Student: The target is a neutral zinc metallopeptidase from Streptomyces, possibly just one domain of it: MRGYLTTVLDNVATFWSRAYSSSGIHDDAGAVATSTVSSVLMEPGETAPDCGGGTTNPSTLAYCPGDDTIRLSIQAILADWLGQQLPGEETPHPATGEWSAIYTVAHEYAHNVQEELGVWSDMTVRQVELEADCLAGVYMRGSLDLTADIKRQEFQEVVENAGLSGDFEFRDPQHHGTPQERVDAVVLGLVAANPAQCQLQYEPSH

The starting binder is a nanobody, numbered sequentially along its chain: QVQLQESGGGLVQAGGSLRLSCAASGNTDDIIFMGWYRQAPGKEREFVAAIVDERYTIYADSVKGRFTISRDNAKNTVYLQMNSLKPEDTAVYYCASIINDYWGQGTQVTVSS

Folding the sequences together gives this model.
């Protein structure tokens, strides 16, 4: 699993480095934006320092802007992929297959893309998360080998996982978008294939 | 290969309606992602609407609530119902098999004020 996730992270980083170069996307200092994201992969039973203090848990899947690091619990990835139960949960996750793992990595990496674009000010958690889903869709569009059966199954795996990541606690400052909103965001990225469309949709207008 | 042909464009007054059609022919056995894009003179092509599988639809914010995408799989045809048209909707509208990168020739929509 570690080798697999490292490969996915490298592919996502390469995709965005090329996208920045070809689109002329630059960091706040005017340099061409590049990925410098580090990763911390936790095996089942391992912990690490978490964002803003404390320690990771078996459900940790996060980008940490403070140290420019993606933290991934391998146990959480496997729970989605294989349909397993995490500690403290009452039911196993639905099995959503390999493309749920790719979606998860691409989503967390999209937070680095958002940081490089300097867009987080004036965005709610919901807007940040829906834009990250849209950017994950853009990545997945560029990486899909689109045979009819594989593309349909891959799409279903991603959509199911994104929908399961949604919530309905609209008054919670940590609200991530409803299941339908999360799916809509990923699909927009897949069909538009352009990060500018994600920005238009989810960033505040000027 | 898939061939796409748009029809139904034309001139309409602001507030009016048009229905665009996109007939698909050739190898269409598994077109998952179908959509509409538009390009105004001097601007880049922009996303308008997509239909994924038979029922999942998504819209650009600029057309949400005014435009409706649908499909008839028996006829291999995708539709764009455009209501409450604005001068800003003036463009060439393209049908696409999005993931497979097949594009129609385009149909002109002109909305007069």
């Amino acid at each position: 699993m570690r080798g697999y996730l490292t490969t996915v992270l490298d592919n996502v980083a390469t995709f965005w480095s090329r996208a920045y170069s070809s689109s002329g996307i630059h960091d706040d200092a005017g340099a061409v934006a590049t990925s410098t994201v580090s990763s911390v992969l936790m095996e089942p039973g391992e912990t690490a320092p978490d964002c803003g203090g404390g320690t990771t848990n078996p459900s940790t899947l996060a980008y940490c802007p403070g140290d420019d690091t993606i933290r991934l619990s391998i146990q959480a990835i496997l729970a989605d992929w294989l349909g397993q139960q995490l500690p403290g949960e009452e039911t196993p996750h639905p099995a959503t297959g390999e493309w749920s793992a790719i979606y998860t990595v691409a989503h967390e990496y999209a937070h680095n893309v958002q940081e490089e674009l300097g867009v987080w000010s004036d965005m709610t958690v919901r807007q940040v998360e829906l834009e990250a889903d849209c950017l994950a869709g853009v990545y997945m569009r560029g990486s899909l080998d689109l045979t009819a059966d594989i593309k349909r199954q891959e799409f279903q795996e991603v959509v199911e996982n994104a929908g399961l990541s949604g919530d309905f606690e609209f008054r919670d400052p940590q609200h991530h978008g409803t299941p339908q909103e999360r799916v809509d965001a990923v699909v927009l990225g897949l069909v538009a294939a352009n990060p500018a469309q994600c920005q238009l949709q989810y960033e505040p207008s000027h | 290969q898939v061939q796409l042909q748009e029809s139904g464009g034309g001139l309409v007054q602001a507030g009016g309606s048009l229905r665009l059609s996109c007939a698909a022919s050739g190898n269409t056995d598994d077109i998952i992602f179908m959509g509409w894009y538009r390009q105004a003179p001097g601007k880049e092509r922009e996303f308008v609407a997509a239909i994924v599988d038979e029922r999942y639809t998504i819209y650009a914010d600029s057309v949400k609530g005014r435009f409706t995408i649908s499909r008839d799989n028996a006829k291999n045809t995708v539709y764009l119902q455009m209501n409450s048209l604005k001068p800003e909707d003036t463009a060439v509208y393209y049908c696409a098999s999005i993931i497979n990168d097949y594009w129609g020739q385009g149909t002109q929509v002109t909305v007069s004020s």

Where do they meet?

Tutor: On a mostly helical surface of the target. It has a hydrophobic patch, made of F155, V183, V187, L188, L190 and V191, and polar residues including R141, R152, D184 and Q201. The binder uses all three CDR loops and some framework residues. Every structure and outcome here is a computer prediction, untested by experiment.

Student: Each step changes the running best, which for now is the starting binder. How does F33L, in CDR1, affect binding?

Tutor: It is predicted to erode binding severely. The binder's F33 rests against the target's F155, L190 and V191, whereas with leucine the complex cannot be placed with any confidence. Leucine is also hydrophobic, so I infer that this spot needs the size or flat face of an aromatic ring.

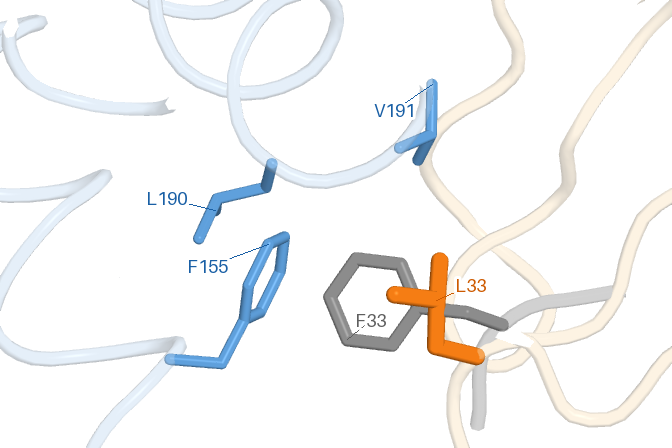
F33L near the target's F155, L190 and V191, with the old side chain in gray, the new one in orange and target residues in blue. Here and below, any dashes link polar atoms that lie close in one sampled model; the description keeps to bonds found in a majority of the models.

Student: Does the E54T variant, in CDR2, bind less well than the running best?

Tutor: No, it is expected to bind about as well. Neither glutamate nor threonine keeps a steady contact with the target, so the lost charge probably has little to act on. E54 stays.

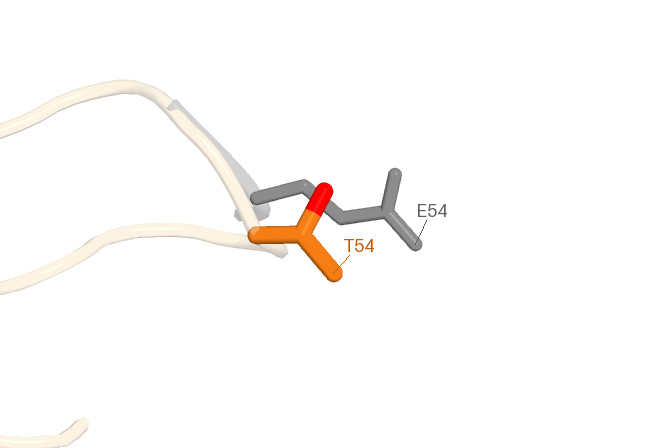
E54T, with no target residue near enough to draw.

Student: Is I58W, also in CDR2, beneficial, detrimental or neutral?

Tutor: Strongly detrimental, the prediction says. The binder's I58 fits against the target's D184, V187 and L188. Tryptophan leaves no reliable binding arrangement to inspect, but a plausible reading is that its double ring is too bulky to sit against this helix.

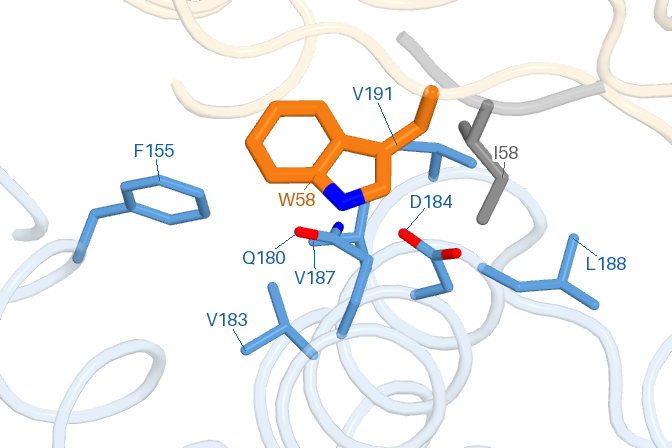
I58W among target residues including D184, V187, L188 and V191.

Student: How does binding shift, if at all, with I58V?

Tutor: Predicted binding hardly shifts. Valine gives up the target's D184 but still meets V187 and L188. Elsewhere, the binder's F47 picks up the target's Q197, and the backbone of the binder's Y59 hydrogen-bonds to Q201. A compact, branched side chain seems sufficient here, though with no clear gain I58 stays.

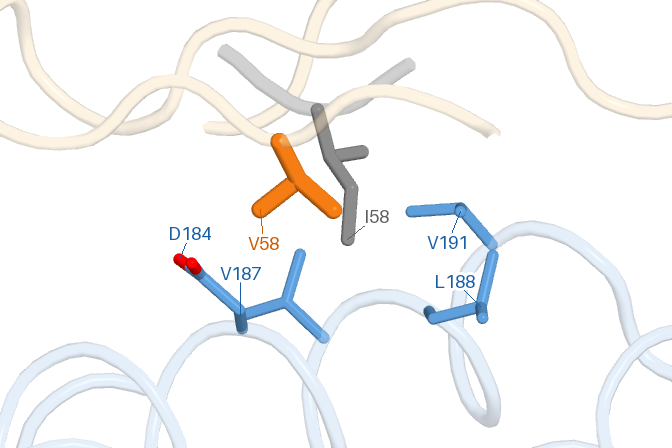
I58V beside the target's D184, V187, L188 and V191.

Student: What does I99F, in CDR3, do to binding?

Tutor: It boosts predicted binding greatly. The binder's I99 only grazes the target's R141 and L146, while phenylalanine settles against R141, I150 and L190. The binder's F47 also gains a backbone hydrogen bond with the target's Q197. The ring probably fills space that isoleucine leaves open, and aromatic faces suit both arginine and hydrophobic neighbours. I99F joins the running best.

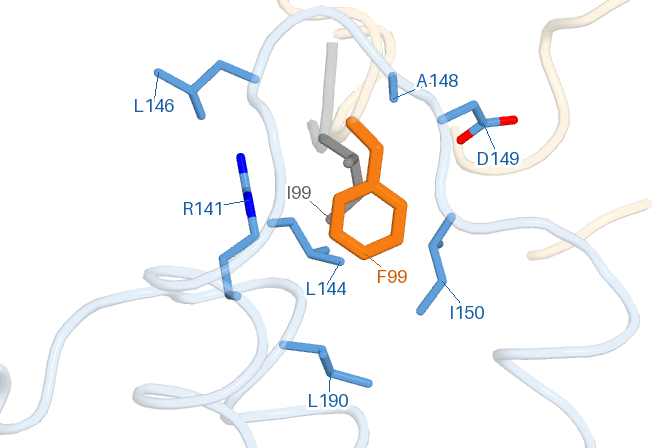
I99F with nearby target residues including R141, L146, I150 and L190.

Student: With Y56T, in CDR2, is binding weaker than in the running best?

Tutor: Yes, it is predicted to be far weaker. The binder's Y56 lies on the target's V183 and V187 and hydrogen-bonds to D184. Threonine holds none of these contacts. It has a hydroxyl too, but is presumably too short to deliver it or to cover the valines.

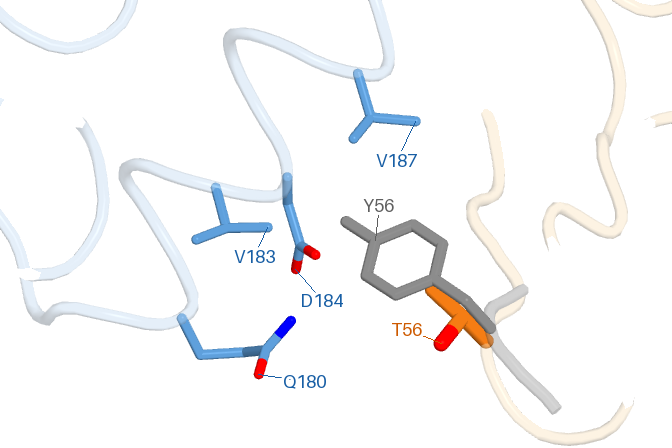
Y56T near the target's Q180, V183, D184 and V187.

Student: Which label fits F99Y: beneficial, detrimental or neutral?

Tutor: Detrimental, and by a wide computed margin. Like phenylalanine, tyrosine meets the target's R141 and I150, but it loses L190, while the binder's F47 gains contact with Q197. The only chemical addition is a hydroxyl, so I suspect that a polar tip fits poorly among these hydrophobic residues. F99 stays.

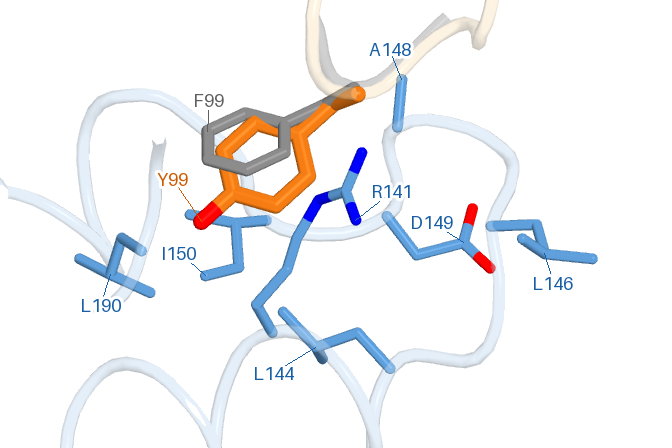
F99Y with surrounding target residues including R141, I150 and L190.

Student: Does D101A, in CDR3, move binding either way?

Tutor: Predicted binding moves sharply downward. Neither aspartate nor alanine has a lasting contact with the target. Elsewhere, the binder's F33 gains contact with V191, and the binder's D61 loses a backbone hydrogen bond with Q201. These small differences don't explain such a drop. The aspartate might help shape CDR3, but that is a guess.

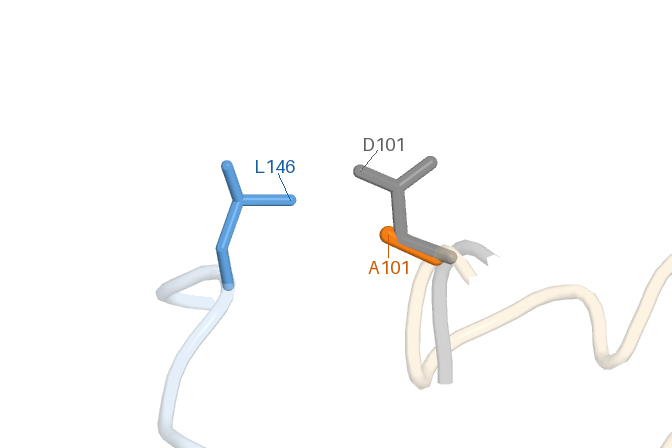
D101A with the target's L146.

Student: How does F99T change binding?

Tutor: It erodes binding in the model. Threonine keeps none of the ring's contacts with the target's R141, I150 and L190, and the binder's neighbouring I98 coming to rest on R141 does not compensate. Taken with isoleucine and tyrosine, this suggests that position 99 needs both reach and a nonpolar tip.

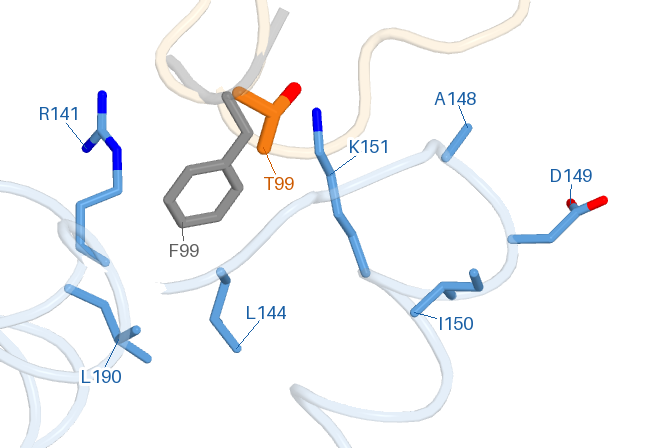
F99T near target residues including R141, I150 and L190.

Student: Does the Y59L variant, in CDR2, bind less well than the running best?

Tutor: Yes, less well by prediction. The binder's Y59 only brushes the target's Q201, and leucine has no persistent contact, though the binder's F47 gains one with Q197. So faint a contact hardly accounts for the loss. The tyrosine may instead support the nanobody's own structure.

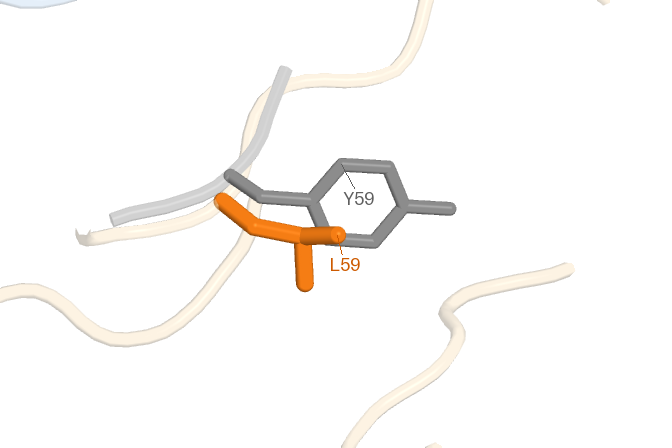
Y59L, with no target residue within drawing range.

Student: Would you call F33W beneficial, detrimental or neutral?

Tutor: Beneficial, as modelled. In the running best, the binder's F33 touches the target's I150 and F155. Tryptophan keeps F155 and trades I150 for V187 and V191. The target's V191 also gains packing from the binder's Y37 and loses it from A50. The broader ring seems to span the hydrophobic patch better, which fits the result with the smaller leucine. F33W joins I99F in the running best.

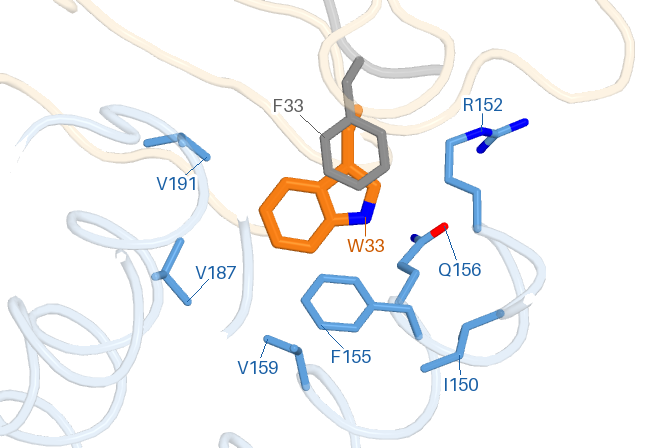
F33W amid target residues including I150, F155, V187 and V191.

Student: Which way, if any, does binding shift with I32W, next door in CDR1?

Tutor: It shifts downward in the prediction. The binder's I32 leans on the target's R152, and tryptophan keeps that contact while adding K151 and F155. The contacts alone don't explain the decline. Perhaps a second large ring crowds W33, which also uses F155. Touching more of the target need not mean fitting it better.

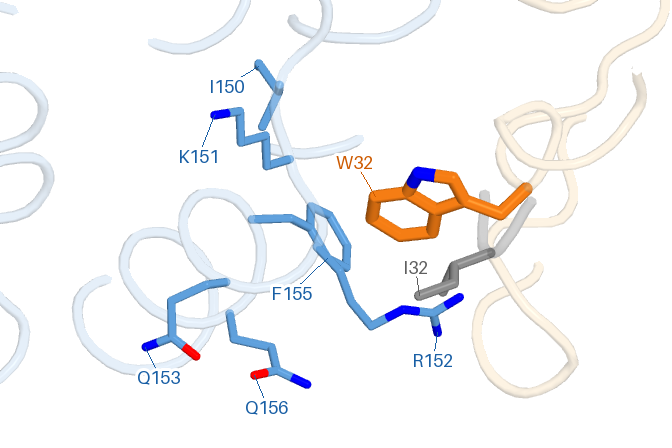
I32W near target residues including K151, R152 and F155.

Student: What is the effect of N100D, in CDR3, on binding?

Tutor: It leaves predicted binding about as it is. The binder's N100 hydrogen-bonds to the target's R152. Aspartate could in principle form a salt bridge there, yet it makes no steady contact. That hydrogen bond therefore looks dispensable, perhaps because water can replace it. N100 stays.

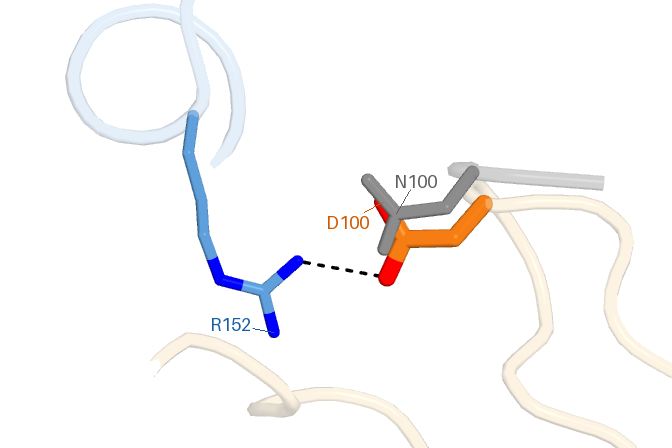
N100D with the target's R152.

Student: Does R55G, in CDR2, leave the binder holding on less well than the running best?

Tutor: No, the computed binding is much the same. Neither arginine nor glycine engages the target consistently, and the loop apparently tolerates losing the long, charged side chain. R55 stays.

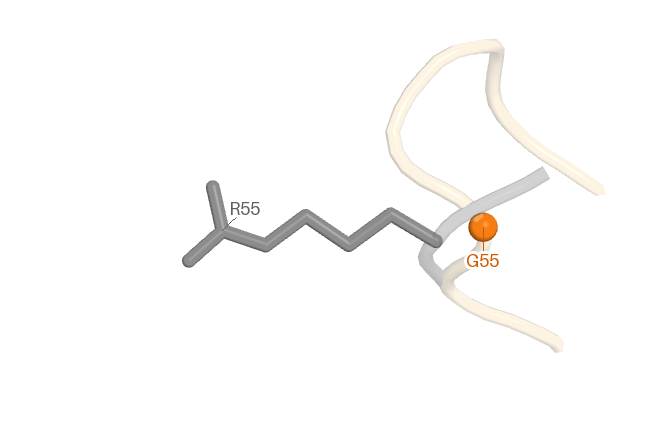
R55G, with the old binder overlaid on the new pose and no target residue close enough to show.

Student: What label does Y56F get: beneficial, detrimental or neutral?

Tutor: Detrimental, according to the model. Phenylalanine still rests on the target's V187, but loses V183 and, lacking a hydroxyl, the hydrogen bond to D184. Together with the threonine result, this suggests that position 56 needs both ring and hydroxyl. Unlike at position 99, the polar tip here has an acidic partner. Y56 stays.

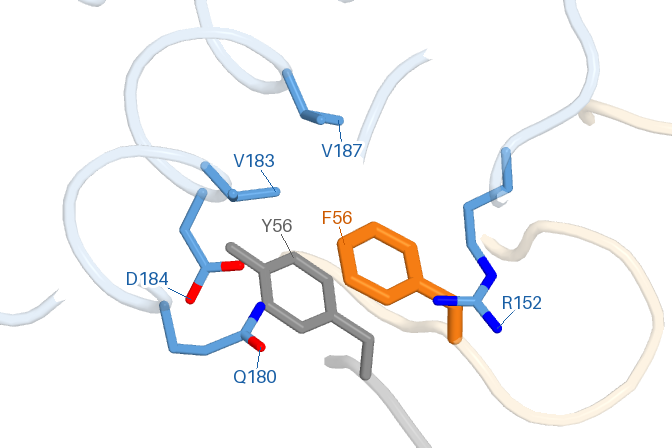
Y56F near target residues including V183, D184 and V187.

Student: Which design is best overall?

Tutor: The one carrying I99F and F33W: QVQLQESGGGLVQAGGSLRLSCAASGNTDDIIWMGWYRQAPGKEREFVAAIVDERYTIYADSVKGRFTISRDNAKNTVYLQMNSLKPEDTAVYYCASIFNDYWGQGTQVTVSS

It is predicted to bind far better than the starting binder, with moderate confidence in the modelled interface. In this complex, the binder's F99 lies against the target's R141 and F155, so the ring's exact partners vary between predictions.

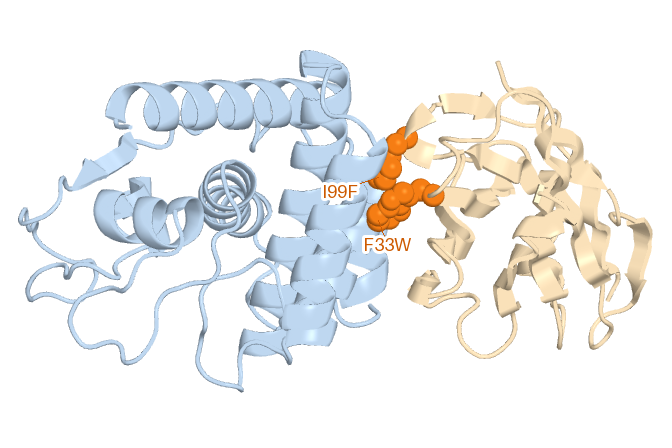
The whole final complex, with the target in pale blue, the binder in pale orange and the side chains that differ from the start as orange spheres.

Student: So what does this target want from a binder?

Tutor: The predictions favor hydrophobic coverage, sized to each position. Binder position 33 does best with a broad aromatic, tryptophan, across the target's F155, V187 and V191. Position 99 prefers phenylalanine beside R141. Position 56 needs tyrosine, with its ring on V183 and V187 and its hydroxyl at D184. Position 58 suits isoleucine or valine against V187 and L188. The binder's Y37, F47 and I98 also gather around V191, and D61 meets Q201, though no step tests them.

The predictions disfavor tryptophan at binder positions 32 and 58, leucine at 33, and tyrosine or threonine at 99. They tolerate the changes tried at 54, 55 and 100, without gain. They also favor keeping Y59 and D101, so a residue with little target contact is not automatically free to change.